A lysine on a helix of the target stands out at this site, because both chains of the antibody crowd around it. The target is a carboxymuconolactone decarboxylase-like domain-containing protein from Bacillota, and the sequence shown may be only one domain of it. The binder is an antibody Fv, a heavy chain variable domain (HC) paired with a light chain variable domain (LC). Structures and outcomes alike were computed, never measured: each verdict on binding came from a model's prediction.

Target sequence: MNKDYENGINILKQMTDTNGEQMIKSMGEIFPDFLDKMISFGFGQIYARPNLDLRTREVVTITALITQGAFEQLDFHIKAALKAGLKQEEILEIILQCAAYAGFPKACSALVIAGKIFKSK

Starting design: VH: EVQLVESGGGLVQPGGSLRLSCAASGFTISDYWIHWVRQAPGKGLEWVAYIFAENDQKSYADSVKGRFTISADTSKNTAYLQMNSLRAEDTAVYYCARALDPFLLLNAMGYWGQGTLVTVSS VL: DIQMTQSPSSLSASVGDRVTITCRASQSVGRQLAWYQQKPGKAPKLLIYSASSLQSGVPSRFSGSGSGTDFTLTISSLQPEDFATYYCQQFIYSPKTFGQGTKVEIK

The predicted pose of the binder on its target:
């Protein structure tokens, strides 16, 4: 639906910087229909729901990505969390808690990724 | 009010050069994608190039690659199209346009100038 | 390069008619499609972006639909000021190709 896509775009604008936009554009150049599905469903239908705010949704997403070991997507979502108002200290606390529930190897990988993001700005 | 004003068009011989200007007002030119689009007499629209001046990202249509250079001067709030090695098929009205939004997925051209005519003939 | 093919190339219609213009991309462009209106001697004007989103200030009689390769611009009740040429454009790939245009004429 075009409303779902519009809502998804509005959410993504709140989550991305210039580099994140280039990554999304590059994914679209590979497979535009996939980008349409991701924006419409993942963001437009899920993230746009009002009962959790964007800040809280990023906590859930970061936790899920660490638990799965999906570290390529973790870079995007840590940046999105910072833009949504999470502090660096809060992201570190999420990673630490994931060590207890998802294991230290995954938490170590997440910590390295977060550290690189914090250094770049 | 967002405005774009093209200038620098005129008559030039094949092999010659022209520099088109696109003076922007009502917004900071480095914050948005700026496009050049041309339209040959009686023909449709043809995209030529775009630039995002903040990080100097550029792209060109194959038909002008190597001959045309897009640039911007943030201090003058102006974009430029340097056209070299002009050919008869480059004869067109040249428009500059600003994207709706800095977000790449909203890069449709929402604001257009009036156009400037470039004629390439002997 | 992505070819954008519009249909029809021209049409004649009366005030009050429903007008439908189609645009087909040679490969998927997702929702990255815009529609423009151009009157003689004037710059193009954006009508629709992201396949179906109406630009501010554009009358609600204009609507866009489709995704992937097949797109439609609809004018629900044609007005005298709508006689113009309409272009689609994809903006996911470089170069940002336009369709060849559809001329809407009064009859």
């Amino acid at each position: 639906m075009n409303k779902d896509y519009e809502n998804g775009i509005n959410i993504l604008k709140q989550m991305t910087d210039t580099n994140g936009e280039q990554m999304i554009k590059s994914m679209g150049e590979i497979f535009p229909d996939f980008l349409d599905k991701m924006i419409s469903f993942g963001f437009g239908q899920i993230y746009a729901r009002p009962n959790l705010d964007l800040r809280t949704r990023e906590v859930v997403t970061i936790t899920a990505l660490i638990t799965q070991g999906a570290f390529e997507q973790l870079d995007f979502h840590i940046k999105a969390a910072l833009k949504a108002g999470l502090k660096q200290e809060e992201i570190l606390e999420i990673i630490l808690q994931c060590a207890a529930y998802a294991g230290f190897p995954k938490a170590c990988s997440a910590l390295v990724i977060a550290g690189k993001i914090f250094k770049s700005k | 009010e967002v405005q774009l004003v093209e200038s620098g068009g005129g008559l030039v011989q094949p092999g010659g050069s022209l520099r088109l200007s696109c003076a922007a007002s009502g917004f900071t030119i480095s914050d948005y994608w700026i496009h050049w689009v041309r339209q040959a007499p009686g023909k449709g629209l043809e995209w030529v190039a775009y630039i995002f001046a903040e990080n100097d990202q550029k792209s060109y249509a194959d038909s002008v690659k190597g001959r045309f250079t897009i640039s911007a001067d943030t201090s003058k709030n102006t974009a430029y199209l340097q056209m070299n090695s002009l050919r008869a098929e480059d004869t067109a009205v040249y428009y500059c346009a600003r994207a709706l939004d800095p977000f790449l997925l909203l890069n449709a051209m929402g604001y257009w100038g009036q156009g400037t005519l470039v004629t390439v003939s002997s | 390069d992505i070819q954008m093919t519009q249909s029809p190339s021209s049409l004649s219609a009366s005030v009050g008619d429903r007008v439908t213009i189609t645009c087909r991309a040679s490969q998927s462009v997702g929702r990255q499609l815009a529609w423009y209106q151009q009157k003689p001697g004037k710059a193009p004007k954006l009508l629709i972006y992201s396949a179906s989103s109406l630009q501010s200030g554009v009358p609600s009689r204009f609507s866009g639909s489709g995704s992937g390769t097949d797109f439609t611009l609809t004018i629900s009740s044609l007005q005298p000021e709508d006689f113009a040429t309409y272009y689609c454009q994809q903006f996911i790939y470089s170069p940002k190709t336009f369709g060849q245009g559809t001329k809407v004429e009064i009859k």

Residues are numbered sequentially along each chain as shown. The lysine is target K25. In the starting model, HC L104 packed against it, the backbone of LC I92 hydrogen-bonded to it, and LC K96 sat close by with the same positive charge. The surrounding surface was mostly helical and mixed greasy residues (I9, L35) with charged ones (K13, E21, D36).

The third heavy chain loop, CDR-H3, covered much of that surface. HC D101 formed a salt bridge with target K13, HC F103 lay over I9, K13 and E21, and HC L105 and L106 both reached I9. On the light chain, R31 paired with target D36, S28 hydrogen-bonded to D33, and Y93 packed on E29 and P32. Each design below changed one or two residues of the best design so far.

### HC P102→K with HC L104→I

Two CDR-H3 mutations were made together. HC P102 had only grazed target E21, while HC L104 packed on target K25.

From what the model said, the pair likely enhanced binding, and this became the best design so far. K102 still made only slight contact with E21, but I104 now packed on both E21 and K25. The wider contact of I104 may have helped, as may a positive charge near acidic E21. The two mutations were never separated, so neither can be credited alone.

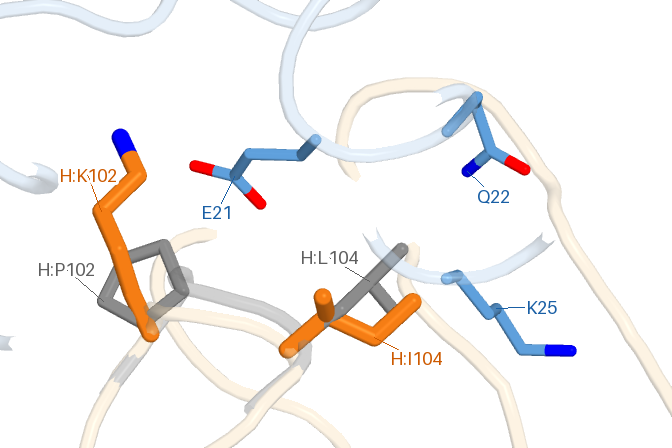
Close-up of HC P102→K and HC L104→I, with the old side chains in gray, the new ones in orange and target residues E21, Q22 and K25 in blue. The close-ups each come from a single predicted structure, whose polar contacts are dashed; the text counts only contacts that most of the models share.

### LC R31→Y

LC R31, in CDR-L1, hydrogen-bonded to target N2 and packed on Y5 and D36. The mutation replaced a long, positively charged side chain with an aromatic, uncharged one.

Swapped into the best design so far, the change was predicted to impair binding, so R31 stayed. Y31 still packed on N2, Y5 and D36, and its backbone hydrogen-bonded to D36. Nearby, HC F103 gained packing on I24 and the backbone of LC S50 a hydrogen bond to N2. Contact was therefore not lacking; the likelier cost was the loss of a positive charge beside acidic D36.

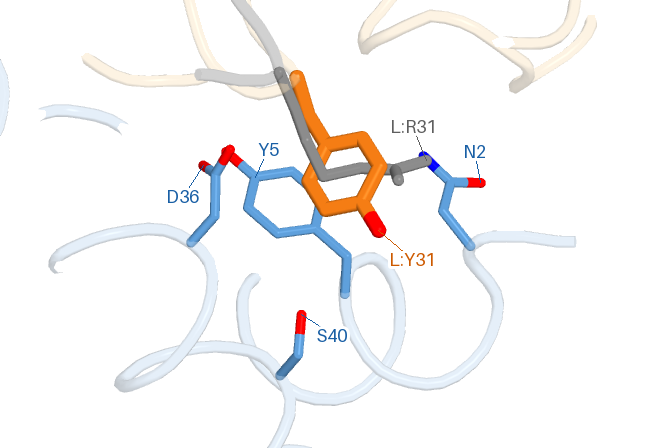
Close-up of LC R31→Y, with target residues N2, Y5, D36 and S40 drawn.

### HC K58→T

HC K58 sits in CDR-H2, at the edge of the binding surface, and had no steady contact with the target. Threonine is shorter and carries no charge.

Note: K58→T was expected to leave the complex with the target unchanged, and the best design so far stood. T58 had no steady contact either. A side chain that does not reach the target probably has little to lose there.

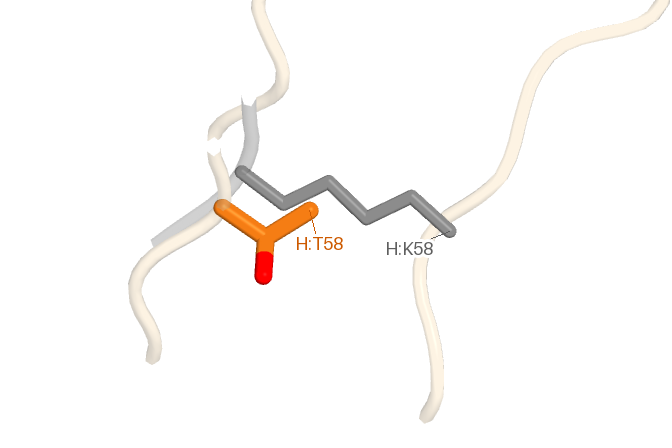
Close-up of HC K58→T, where no target residue is close enough to be drawn.

### LC R31→G

The same CDR-L1 position was changed again, this time to glycine. R31 was still bonded to target N2 and packed on Y5 and D36; glycine has no side chain with which to do either.

The binder with R31→G was predicted to underperform the best design so far by a wide margin, and it was dropped. The model could not place G31 with confidence, so no new contacts can be described. The likely reason is the loss of both the arginine's bulk and its charge, where tyrosine had lost only the charge.

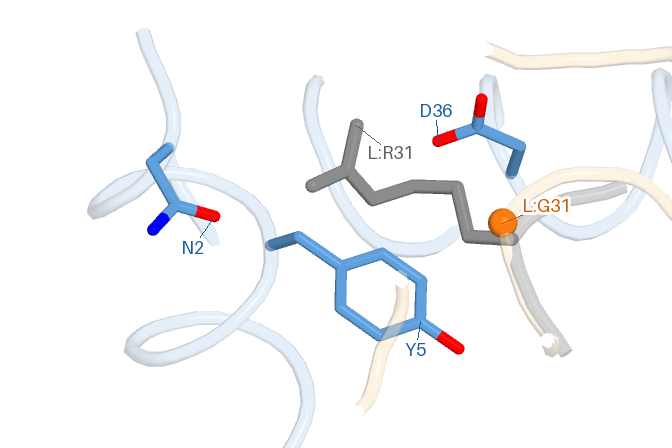
Close-up of LC R31→G, the variant laid onto the earlier design's pose, with target residues N2, Y5 and D36 drawn.

### HC Q57→D

HC Q57, in CDR-H2, hydrogen-bonded to target Q22. Aspartate is a little shorter and brings a negative charge.

Predicted binding of this binder to the target, given Q57→D, stayed level, so the mutation was not carried forward. D57 kept the hydrogen bond to Q22 and added a salt bridge with K25. HC Y50 also gained a hydrogen bond to K25, HC F103 packed on L12 and T16, and LC K96 no longer sat close to K25. The contacts do not explain why so many apparent gains brought no predicted benefit.

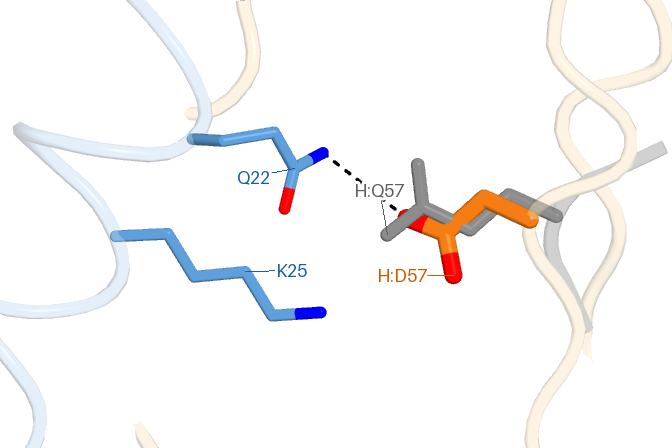
Close-up of HC Q57→D, with target residues Q22 and K25 drawn.

### LC S50→Q

LC S50, in CDR-L2, is a small residue that packed on target Y5. Glutamine is also polar and uncharged, but considerably longer.

From what the model said, S50→Q likely diminished binding, and serine was kept. Q50 packed on Y5 and reached I9 as well, while HC D101 gained packing on K13 and HC F103 on L12. One plausible reason is that the longer polar side chain was a poor match for greasy I9, despite the added contact.

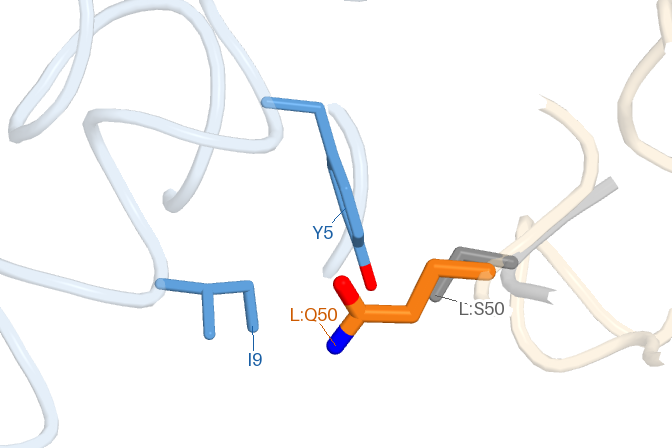
Close-up of LC S50→Q, with target residues Y5 and I9 drawn.

### HC L106→W

HC L106, near the end of CDR-H3, packed on target I9, one greasy side chain against another. Tryptophan is greasy too, but much larger.

Swapped into the best design so far, the change was predicted to impair binding severely, and it was not kept. No reliable position emerged for W106, so its contacts are unknown. Its bulk was probably more than this part of the interface could take in.

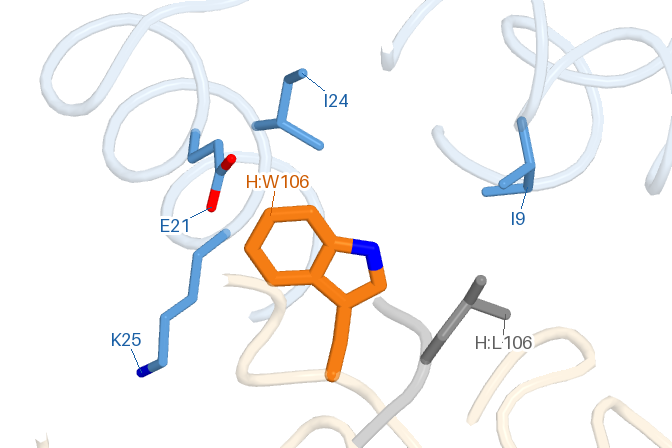
Close-up of HC L106→W, the variant laid onto the earlier design's pose, with target residues I9, E21, I24 and K25 drawn.

### HC L105→M with LC G30→E

This design changed both chains. HC L105, in CDR-H3, packed on target I9, I24 and L35. LC G30, in CDR-L1, made only marginal contact with P32 and D33. Methionine is a more flexible greasy residue than leucine; glutamate gave the glycine position a side chain and a negative charge.

Note: the pair was expected to weaken the complex with the target greatly, and both original residues stayed. Neither M105 nor E30 could be modelled with confidence. A negative charge near target D33 could be unfavorable, but the result belongs to the pair and cannot be divided between them.

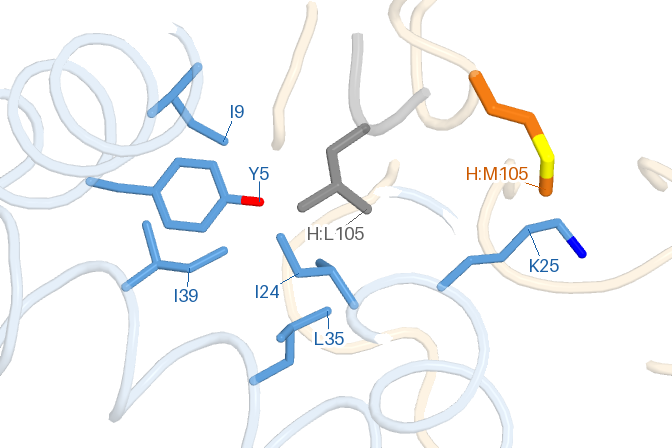
Close-up of HC L105→M, the variant laid onto the earlier design's pose, with target residues Y5, I9, I24, K25, L35 and I39 drawn.

### HC N55→H

HC N55, in CDR-H2, brushed against target T18. Histidine is larger and can also form hydrogen bonds.

The binder with N55→H was predicted to match the best design so far, which therefore remained unchanged. H55 packed on T18 and hydrogen-bonded to it. The contacts do not show why this closer engagement brought no predicted gain.

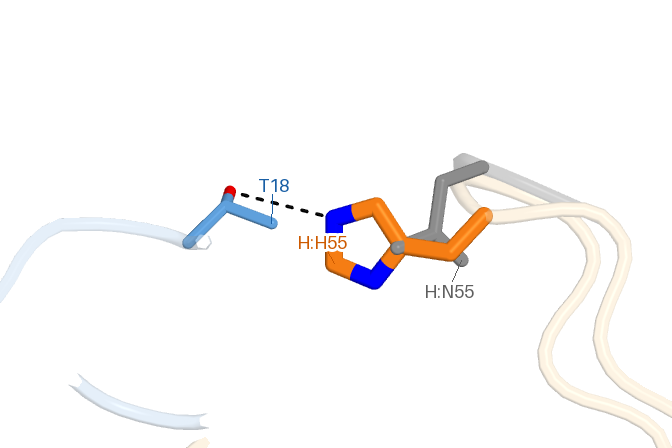
Close-up of HC N55→H, with target residue T18 drawn.

### LC V29→W

LC V29, in CDR-L1, had only light contact with target P32. Tryptophan put a far larger aromatic side chain at the same place.

Predicted binding of this binder to the target, given V29→W, dropped steeply, and valine was retained. The model gave no trustworthy placement for W29. The likely problem was size, in a stretch of loop that lies close to the target.

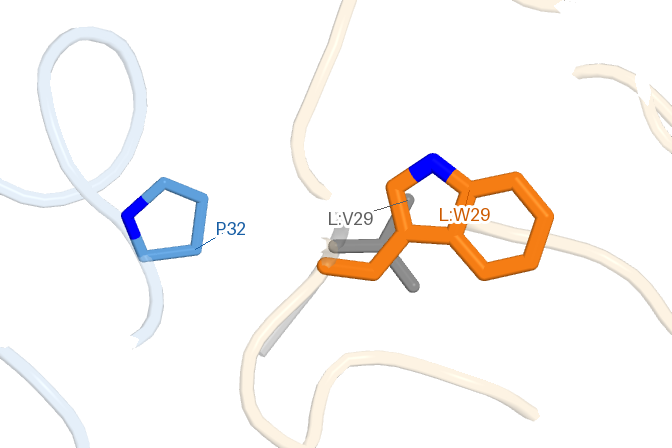
Close-up of LC V29→W, with target residue P32 drawn.

### LC G30→L

LC G30 came up again, now as a single mutation. The glycine still lay lightly against target P32 and D33, and leucine added a greasy, uncharged side chain.

From what the model said, G30→L likely diminished binding by a large amount, so glycine stayed. L30 had no dependable position. With no charge involved this time, the added bulk is the simplest explanation, and it may also have contributed to the earlier result with glutamate.

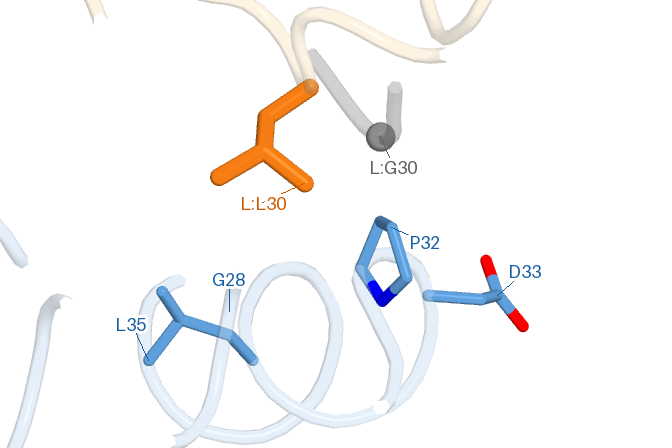
Close-up of LC G30→L, with target residues G28, P32, D33 and L35 drawn.

### HC F103→T

HC F103, in CDR-H3, spread its aromatic ring over target I9, K13 and E21. Threonine is much smaller and partly polar.

Swapped into the best design so far, the change was predicted not to alter binding, and phenylalanine stayed. T103 packed on K13 and hydrogen-bonded to E21, while HC L105 gained packing on K25 and lost it on L35. The new polar contact with E21 may have offset the lost aromatic surface.

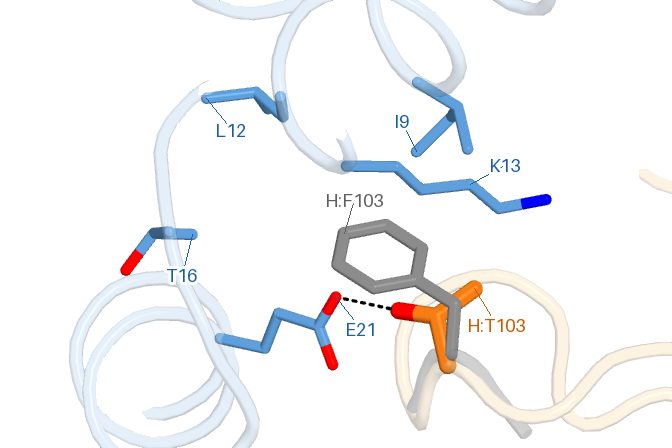
Close-up of HC F103→T, with target residues I9, L12, K13, T16 and E21 drawn.

### LC Q32→M

LC Q32, in CDR-L1, hydrogen-bonded to target Y5. Methionine is similar in length but greasy, and could not be expected to keep that bond.

Note: Q32→M was expected to strengthen the complex with the target, and it was carried forward into a new best design so far. M32 packed on K25 instead. HC L105 also gained packing on K25 and LC I92 on P32, while the hydrogen bond from LC S53 to E6 was lost. Lysine has a long hydrocarbon stretch below its charge, which probably suits a greasy neighbor.

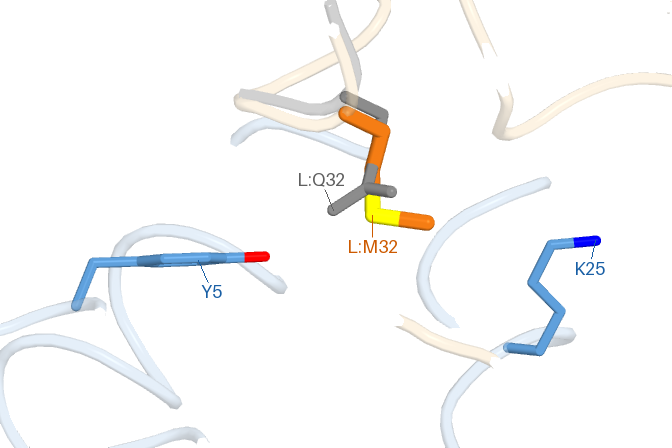
Close-up of LC Q32→M, with target residues Y5 and K25 drawn.

### LC K96→Y

LC K96, in CDR-L3, sat near target K25, placing two positive charges close together. Tyrosine is uncharged and aromatic.

The binder with K96→Y was predicted to outbind the best design so far, and took its place. Y96 made only faint contact with K25, so new packing explains little. Relief from the repulsion between like charges is the more likely reason.

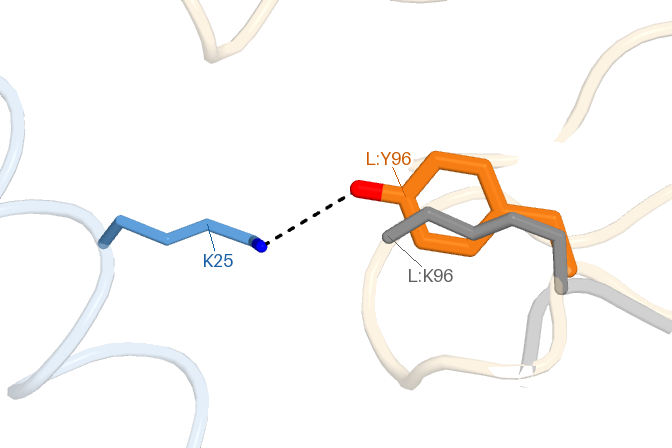
Close-up of LC K96→Y, with target residue K25 drawn.

### LC I92→L

LC I92, in CDR-L3, packed on target G28, E29 and P32, and its backbone hydrogen-bonded to K25. Leucine has the same size and greasiness in a different shape.

Predicted binding of this binder to the target, given I92→L, stayed level, and isoleucine was kept. L92 held all those contacts and added packing on K25. LC S28 gained packing on P32, while LC Y93 lost its own there and HC L105 lost L35. So similar a side chain probably did much the same job.

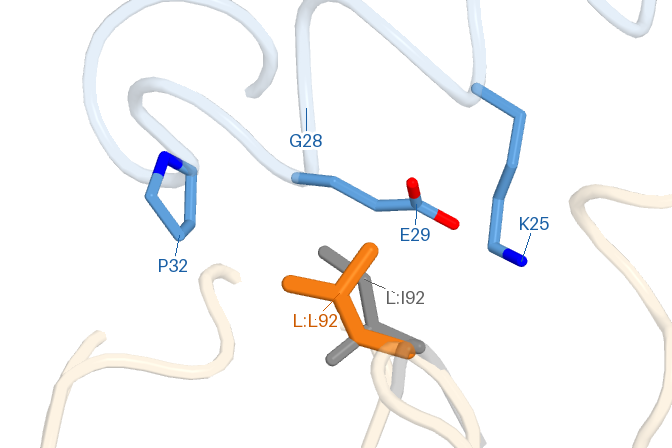
Close-up of LC I92→L, with target residues K25, G28, E29 and P32 drawn.

### HC L106→E

HC L106 was changed a second time, now to a negatively charged residue. The leucine still packed on target I9.

From what the model said, L106→E likely diminished binding, so leucine stayed. E106 kept contact with I9 and formed a salt bridge with K13, but LC M32 lost its packing on K25. Putting a charge against greasy I9 probably cost more than the salt bridge returned.

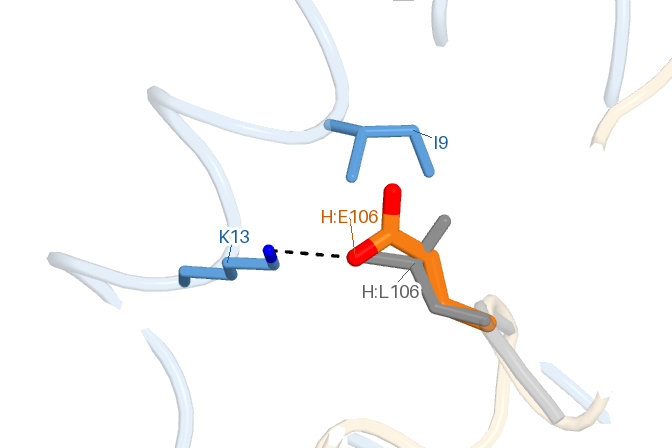
Close-up of HC L106→E, with target residues I9 and K13 drawn.

### The overall best design

The overall best design carried four mutations: HC P102→K, HC L104→I, LC Q32→M and LC K96→Y. It was predicted to bind far better than the starting design, though the model was only moderately confident in its interface.

Final design: VH: EVQLVESGGGLVQPGGSLRLSCAASGFTISDYWIHWVRQAPGKGLEWVAYIFAENDQKSYADSVKGRFTISADTSKNTAYLQMNSLRAEDTAVYYCARALDKFILLNAMGYWGQGTLVTVSS VL: DIQMTQSPSSLSASVGDRVTITCRASQSVGRMLAWYQQKPGKAPKLLIYSASSLQSGVPSRFSGSGSGTDFTLTISSLQPEDFATYYCQQFIYSPYTFGQGTKVEIK

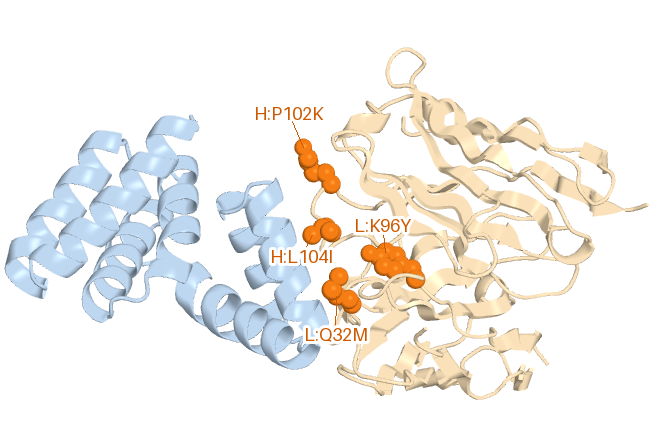
The whole final complex, with the target in pale blue, the binder in pale orange and the side chains that differ from the start as orange spheres.

### What this target wants from a binder

The predictions favor a greasy CDR-H3 core over target I9. HC 106 wants a leucine-sized greasy side chain: tryptophan and glutamate both lost ground. Leucine at HC 105 also packs there, but its replacement was tried only alongside another mutation. Isoleucine at HC 104 and lysine at HC 102 were favored as a pair. HC D101 faces K13 with the opposite charge and was never varied.

Around K25, the predictions favor uncharged side chains on the light chain: methionine at LC 32, which packs on the lysine, and tyrosine rather than lysine at LC 96. LC 92 accepts isoleucine or leucine. Near D36, LC 31 wants arginine, with both its length and its positive charge.

Space is tight along part of the light chain. The predictions favor glycine at LC 30, valine over tryptophan at LC 29, and serine over the longer glutamine at LC 50. HC 55, 57, 58 and 103 tolerated the single changes tried, so they look like poor places to seek large gains.

What to avoid, then, is bulk in the tight part of CDR-L1, a positive charge beside K25, and a charge against I9. An added contact is also no promise of tighter predicted binding: several designs gained hydrogen bonds or salt bridges and came out level or worse.